# Shaping a minibinder for a SocA-like Panacea domain

A tryptophan in a loop, with tyrosines close by, marks this site on the antitoxin SocA-like Panacea domain-containing protein from Lactobacillaceae. The sequence shown may be one domain of that protein.

Target: MSYQSMDIANLIVSLGIESEDYLTNLKLQKVLYFLNASFLVEKDKPLLDESFSRWTYGPVIESVYSEFKTYGSSPITETKPIIKTNGKPFDYDVIPFDVNKVGISADDLEDLKANFAQLNQFDPFTLVNKTHEESLWYEYEKAITTYSAPRYNNDEIKEYFSKHTSEQIWKK

Starting design, a 74-residue minibinder with three helices: MSDDDGRSSSARRAAWRARRRARAAALRRRVEAGGPNSPLGRRLARHASRATTLENALEPLQVDIDDEAQLEHR

Modelled complex:
Amino acid sequence: MSYQSMDIANLIVSLGIESEDYLTNLKLQKVLYFLNASFLVEKDKPLLDESFSRWTYGPVIESVYSEFKTYGSSPITETKPIIKTNGKPFDYDVIPFDVNKVGISADDLEDLKANFAQLNQFDPFTLVNKTHEESLWYEYEKAITTYSAPRYNNDEIKEYFSKHTSEQIWKK
Amino acid sequence: MSDDDGRSSSARRAAWRARRRARAAALRRRVEAGGPNSPLGRRLARHASRATTLENALEPLQVDIDDEAQLEHR
């Protein structure tokens, strides 16, 4: 079962805060991409419930980007509250993020933390460069510059990293 | 000559870095043309307070501009 993208994003942000190694929005997006790839390859399931978009600086989950957009290039210092709605206008709850309410299994959380620890050692532009070196990105570079690139497909991500094991940078 | 992935990757990285520098240089010229109190000049100043110098703030600002364009055109 995949998780809500904002729940995982908040979880990763909280790990950065706990370690005092804060993430920028740019780095968060690349970390989410490689974590999702690690789940596709090693656990045969996606981590996130949304597809990545192909942007100039690599893969992005647009909903997560929008939530942290106000930070610009600044380190993210707080998780974002979760909005629960019943579909009616102005009838929603704003709930603080609570890792215990994500519903993440112990196995998934352990794997996520271990892979995050490896990924967080890279600076954000190193991660961007690694995504640019993937055919999944560079074959679409023209479409990216003309705002017409399709989203990433999880099956293609899994296939790519299964064939390019040296690029599985989440491993020690 | 063989087309191994390692050599291709190095060439693509170099080309990407050159394009990043060119975009930052073009952004610098836009800021200079508009002046420090233009909307773009004020954005650069906000980045520079975090990045210690105006020059170091150009690339982070370019990233924000490019990503905003991607979001706006979706």

Every structure and binding outcome here is computed, and none has been measured. Each mutant is made from, and compared with, the current lead, meaning the best design so far. Residues belong to the binder unless marked as the target's.

## R17E and L71F

Q: What do a charge reversal in helix 1 and an aromatic ring in helix 3 do?

A: The predicted effect is positive, and this mutant becomes the current lead. Arg17 has no steady partner, whereas Glu17 hydrogen-bonds to target Asn129. Phe71 keeps leucine's packing against target Trp55 and Tyr65, and its broader side chain also reaches target Ser66 and Lys69. Either edit could explain the gain.

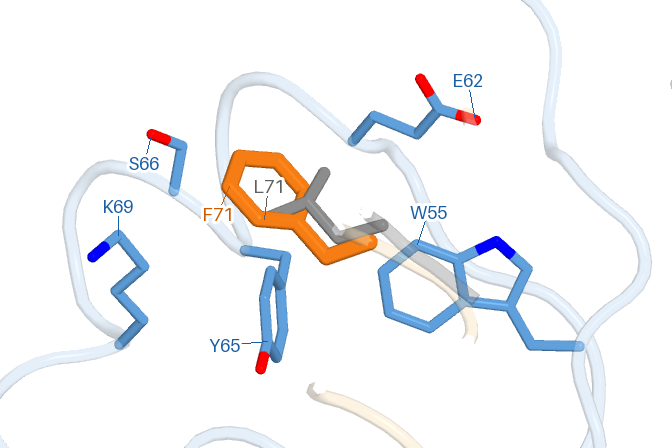
L71F beside target Trp55, Tyr65, Ser66 and Lys69, with the old side chain gray, the new one orange and target residues blue. Only one of the repeated predictions is pictured each time, with dashes for its possible hydrogen bonds; only those that persist from model to model count as bonds in the text.

## W16T, Q70R, F71A and H73F

Q: What if two aromatics shrink while helix 3 takes an arginine and a new phenylalanine?

A: A large predicted loss follows, and the edits are dropped. In the current lead, Trp16 lies against target Tyr57 and His132, and Phe71 against target Trp55 and Tyr65. The mutant cannot be placed reliably, perhaps because threonine and alanine leave those surfaces uncovered.

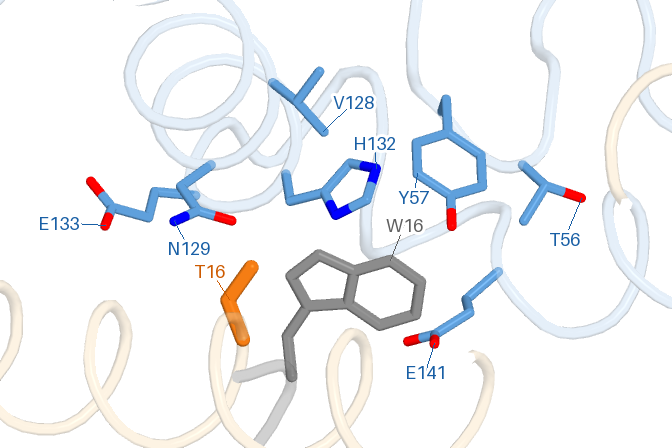
W16T near target Thr56, Tyr57 and His132.

## R20N, Q62L, D67V and A69H

Q: How does the design respond when positions 20 and 67 lose their charges, alongside two more helix 3 edits?

A: It is a far poorer predicted binder, so the current lead stays. The edits remove Arg20, which meets target Phe125 and Asn129, and Asp67, which rests against target Trp55 and Tyr65. With no dependable model of the new complex, the cause remains open.

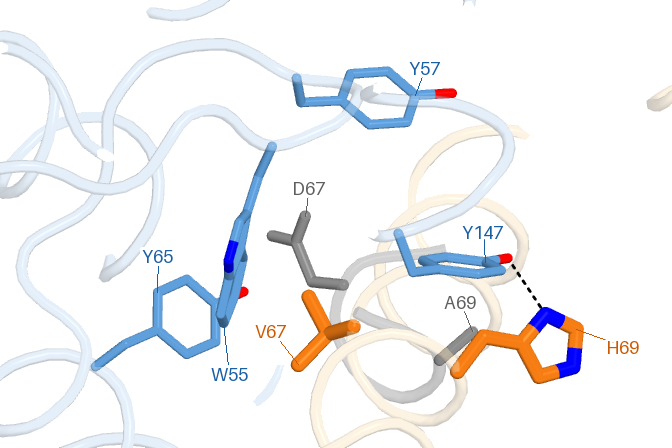
D67V and A69H with target Trp55, Tyr57, Tyr65 and Tyr147.

## P60L

Q: What comes of replacing a proline in helix 3 with leucine?

A: This single edit brings a predicted gain and is carried forward. Pro60 only grazes target Ser73, while Leu60 packs against it and forms a backbone hydrogen bond. Proline lacks a backbone NH and strains helices, so leucine may help both bonding and shape.

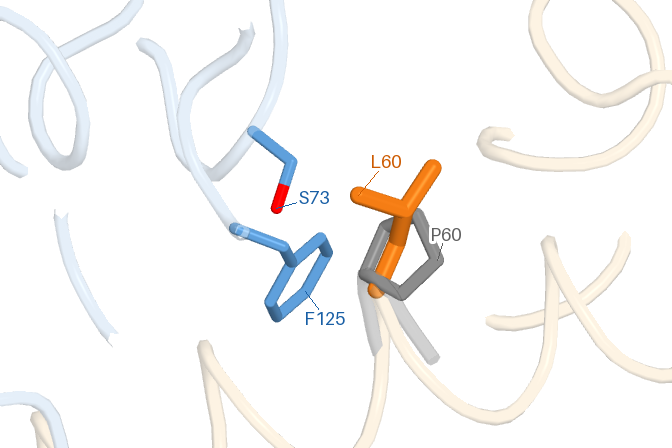
P60L beside target Ser73 and Phe125.

## R12K, L60Q, D64G and A69Y

Q: How do glutamine, glycine and tyrosine in helix 3 fare with a lysine in helix 1?

A: The predicted effect is strongly negative, and none is kept. Gln60 retains the backbone bond to target Ser73 but loses the packing, and Gly64 gives up aspartate's contacts with target Gly72 and Ser73. Lys12 and Tyr69 keep the old partners. A looser hold on the target's loop may be responsible, as may glycine's flexibility.

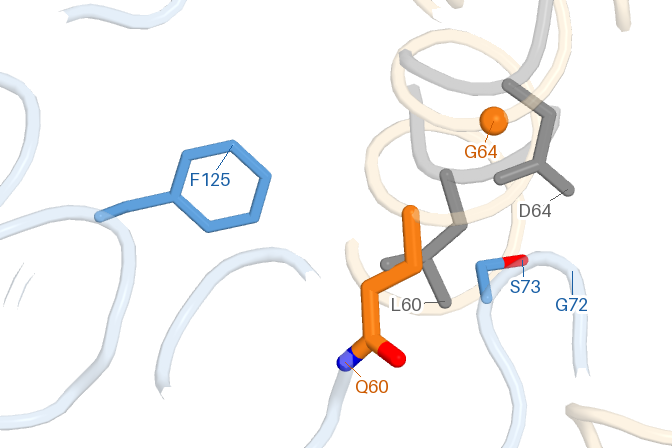
L60Q and D64G near target Gly72, Ser73 and Phe125.

## R12K, E17A, L60I and D67E

Q: What follows from three conservative swaps and an alanine at position 17?

A: The result is a predicted loss, leaving the current lead in place. Ala17 cannot hydrogen-bond to target Asn129 as glutamate does, and Ile60 loses the backbone bond to target Ser73. The longer Glu67 adds contact with target Tyr57, apparently without making up the difference.

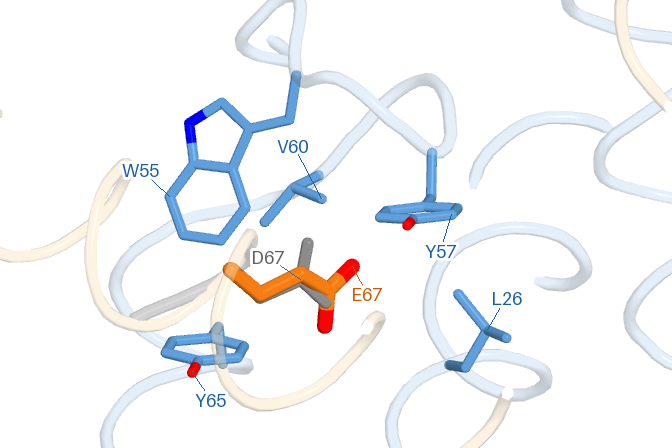
D67E among target Trp55, Tyr57 and Tyr65.

## R12Y, R20I, L60N and F71Q

Q: What if helix 1 trades away two arginines while two helix 3 hydrophobics turn polar?

A: This mutant is a much poorer predicted binder and is set aside. Its placement is too uncertain to read contacts from. Glutamine may be a poor substitute for Phe71 against target Trp55 and Tyr65, but the other edits could matter as much.

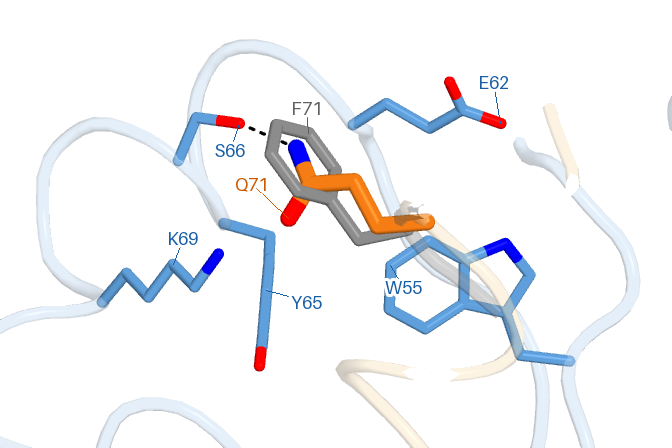
F71Q with target Trp55, Tyr65, Ser66 and Lys69.

## S9R, R23K, R50H and D64A

Q: What does redistributing charge across all three helices do?

A: It yields a predicted gain, and all four edits join the current lead. Ser9 merely brushes target Glu133, whereas Arg9 packs against it and forms a salt bridge with target Glu167. His50 stays on target Ser74 and Pro75, with the hydrogen bond moving from target Ser73 to Ser74. Lys23 makes little contact, and Ala64 loses aspartate's contacts. The new charge pair is a plausible cause, though it is not tested alone.

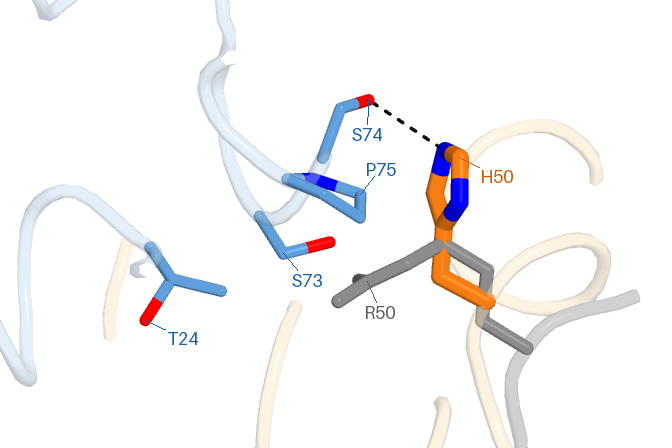
R50H beside target Ser73, Ser74 and Pro75.

## D3E, H47T, E59Q and Q70R

Q: How do four exchanges among polar and charged residues play out?

A: Their predicted effect is positive, and they are carried forward. Neutral Gln59 settles against target Phe125, which glutamate hardly reaches, perhaps because an amide is easier to bury there. Thr47 in helix 2 preserves histidine's contacts with target Ser73, and Glu3 has no steady partner. Arg70 still lies against target Trp55 and Tyr147 but loses glutamine's hydrogen bonds.

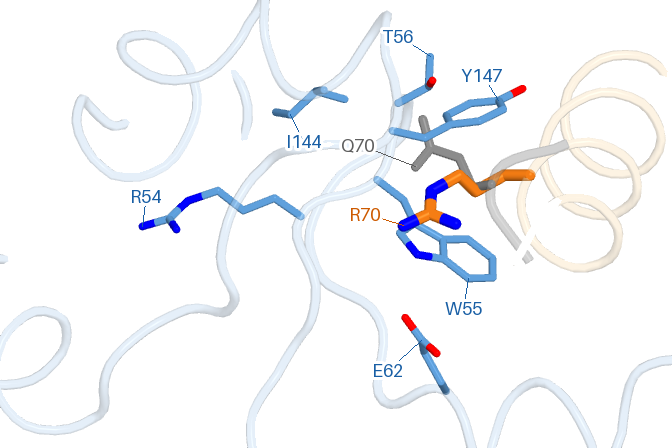
Q70R near target Trp55, Thr56, Ile144 and Tyr147.

## A15R and A51S

Q: What happens when alanines in helix 1 and a loop become arginine and serine?

A: Predicted binding is essentially unchanged, so the current lead stays. Neither alanine has a steady target contact, nor does Ser51. Arg15 gains a salt bridge to target Glu141, which shows that an added charge pair need not improve a design.

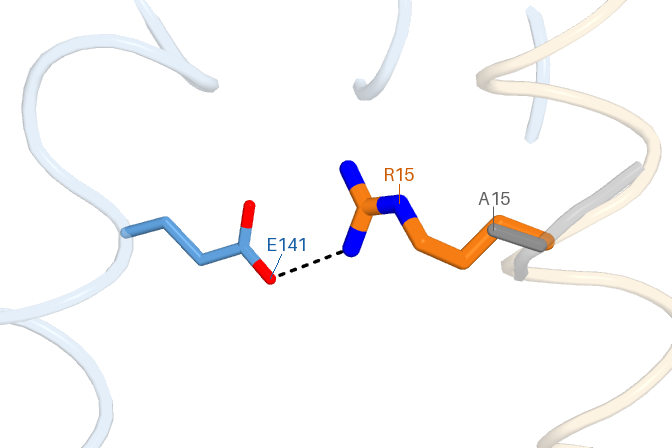
A15R beside target Glu141.

## R13E, L60I, Q62R and V63Q

Q: What is the effect of reversing the charge at position 13 while editing three neighbors in helix 3?

A: The predicted loss is large, and the mutant is discarded. Arg13 pairs with target Glu133, which a glutamate would be expected to repel. Val63 sits among target Leu26, Tyr57 and Phe125, a hydrophobic setting that may not suit glutamine. Both explanations are inferences, since the mutant has no trustworthy position on the target.

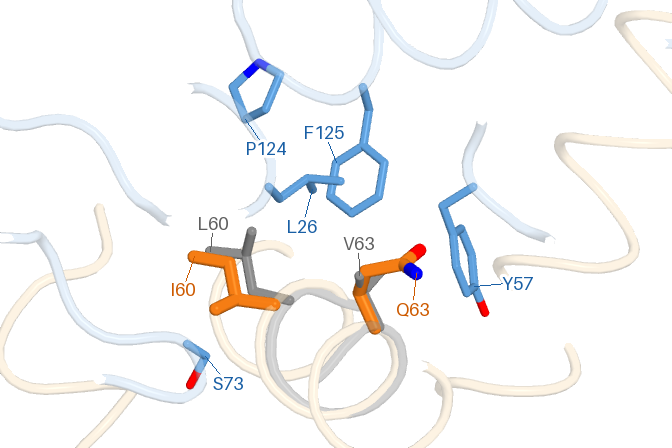
V63Q and L60I, laid onto the earlier design's pose, with target Leu26, Tyr57, Ser73 and Phe125.

## R70Q

Q: What does returning position 70 to glutamine do?

A: The predicted effect is neutral, and Arg70 stays. Gln70 packs against the same target Trp55 and Tyr147 and recovers the hydrogen bond to target Thr56. This suggests that the earlier gain involving Q70R comes from the edits that accompany it.

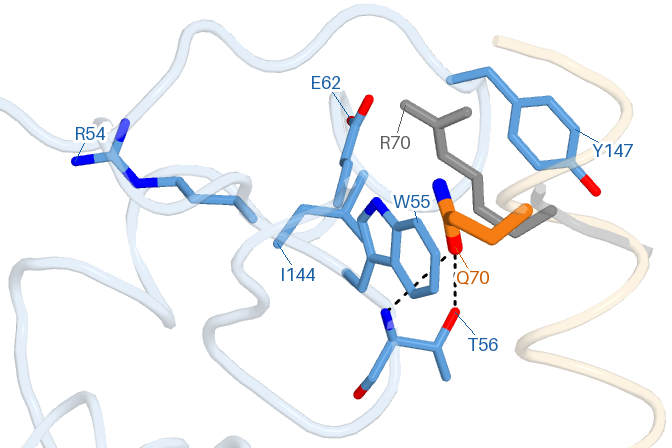
R70Q near target Trp55, Thr56 and Tyr147.

## R13L, E68A, R70A and F71I

Q: How do aliphatic side chains fare in place of three charges and a ring?

A: They make a poorer predicted binder and are not kept. Leu13 loses the salt bridge to target Glu133. Ile71 holds target Trp55 and Tyr65 and picks up target Glu62, but lets go of target Ser66 and Lys69. Both alanines keep the existing contacts, which makes positions 13 and 71 the likelier causes.

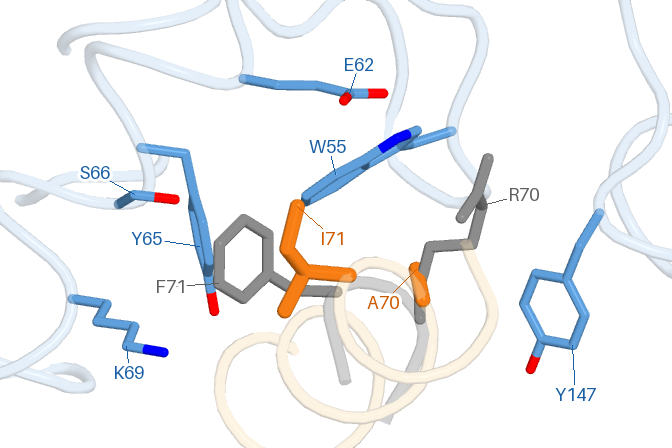
F71I and R70A with target Trp55, Tyr65, Lys69 and Tyr147.

## A22E and H73G

Q: What do an acid in helix 1 and a glycine at the end of helix 3 change?

A: Predicted binding stays about level, and the current lead is retained. Position 22 has no steady target contact before or after. Gly73 gives up histidine's packing against target Tyr147, so that contact appears dispensable.

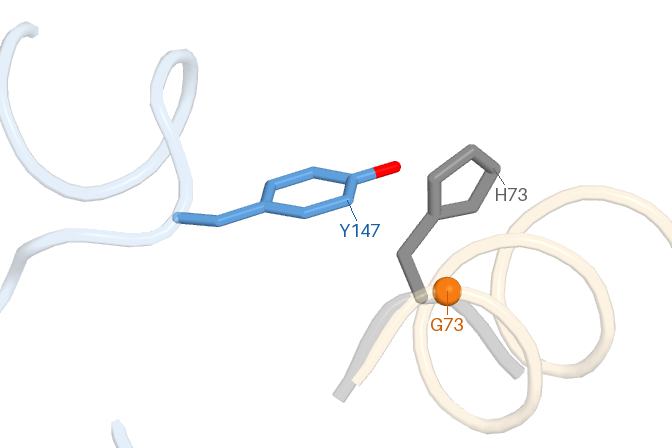
H73G beside target Tyr147.

## R9N and V63N

Q: What if asparagine replaces both an arginine in helix 1 and a valine in helix 3?

A: The predicted effect is sharply negative, and both edits are dropped. No reliable complex emerges. Asparagine cannot reproduce Arg9's salt bridges to target Glu133 and Glu167, and it brings a polar group to Val63's hydrophobic setting. Either could account for the loss.

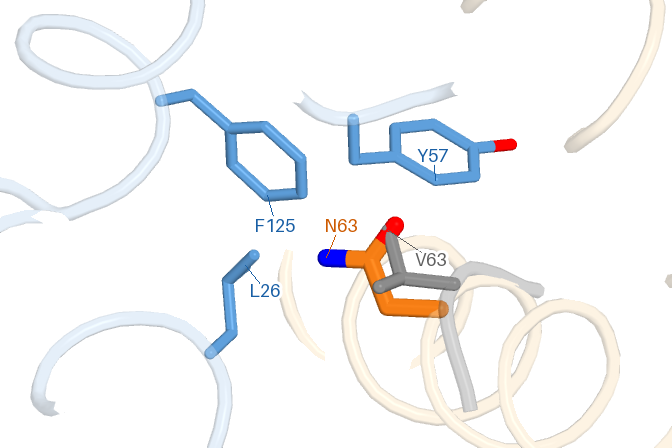
V63N, laid onto the earlier design's pose, among target Leu26, Tyr57 and Phe125.

## K23Q, L61F, D67Q and F71L

Q: What results when leucine and phenylalanine swap places in helix 3 and two charged residues become glutamine?

A: A large predicted loss leaves the current lead as it is. Lys23 and Leu61 only skim the target, while Asp67 and Phe71 both rest against target Trp55 and Tyr65. Disturbing that patch is a reasonable suspect, although the mutant's own contacts cannot be established.

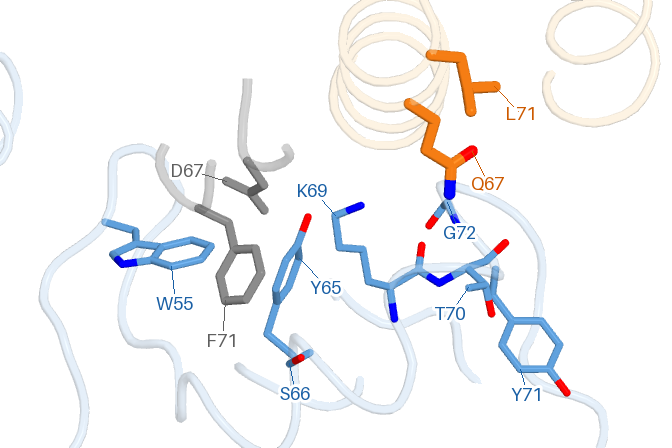
F71L and D67Q, laid onto the earlier design's pose, with target Trp55, Tyr65, Ser66 and Lys69.

## The final design

The overall best carries D3E, S9R, R17E, R23K, H47T, R50H, E59Q, P60L, D64A, Q70R and L71F. It is a far better predicted binder than the start, and its interface is modelled with confidence.

Final sequence: MSEDDGRSRSARRAAWEARRRAKAAALRRRVEAGGPNSPLGRRLARTASHATTLENALQLLQVAIDDEARFEHR

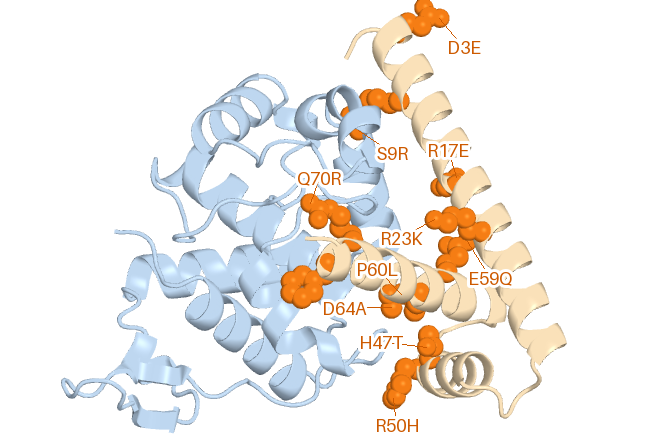
The final complex, with the target pale blue, the binder pale orange and side chains that differ from the start as orange spheres.

## What this target wants from a binder

On helix 3, the predictions favor phenylalanine at 71 and aspartate at 67 against target Trp55 and Tyr65, and a small hydrophobic residue, valine, at 63 among target Leu26, Tyr57 and Phe125. Leucine in place of proline at 60 is the only gain traced to a single edit, and most other preferences are inferred from combined edits. Position 70 accepts arginine or glutamine, and position 73 appears tolerant.

On helix 1, they favor arginines at 9 and 13 facing the acidic patch of target Glu133 and Glu167, tryptophan at 16 against target His132, a hydrogen-bonding glutamate at 17 for target Asn129, and arginine at 20 beside target Phe125. On helix 2, polar side chains at 47 and 50 suit the target's loop from Ser73 to Pro75.

The predictions argue against polar residues at 63, smaller replacements for the rings at 16 and 71, and removal of the positive charges at 9 and 13.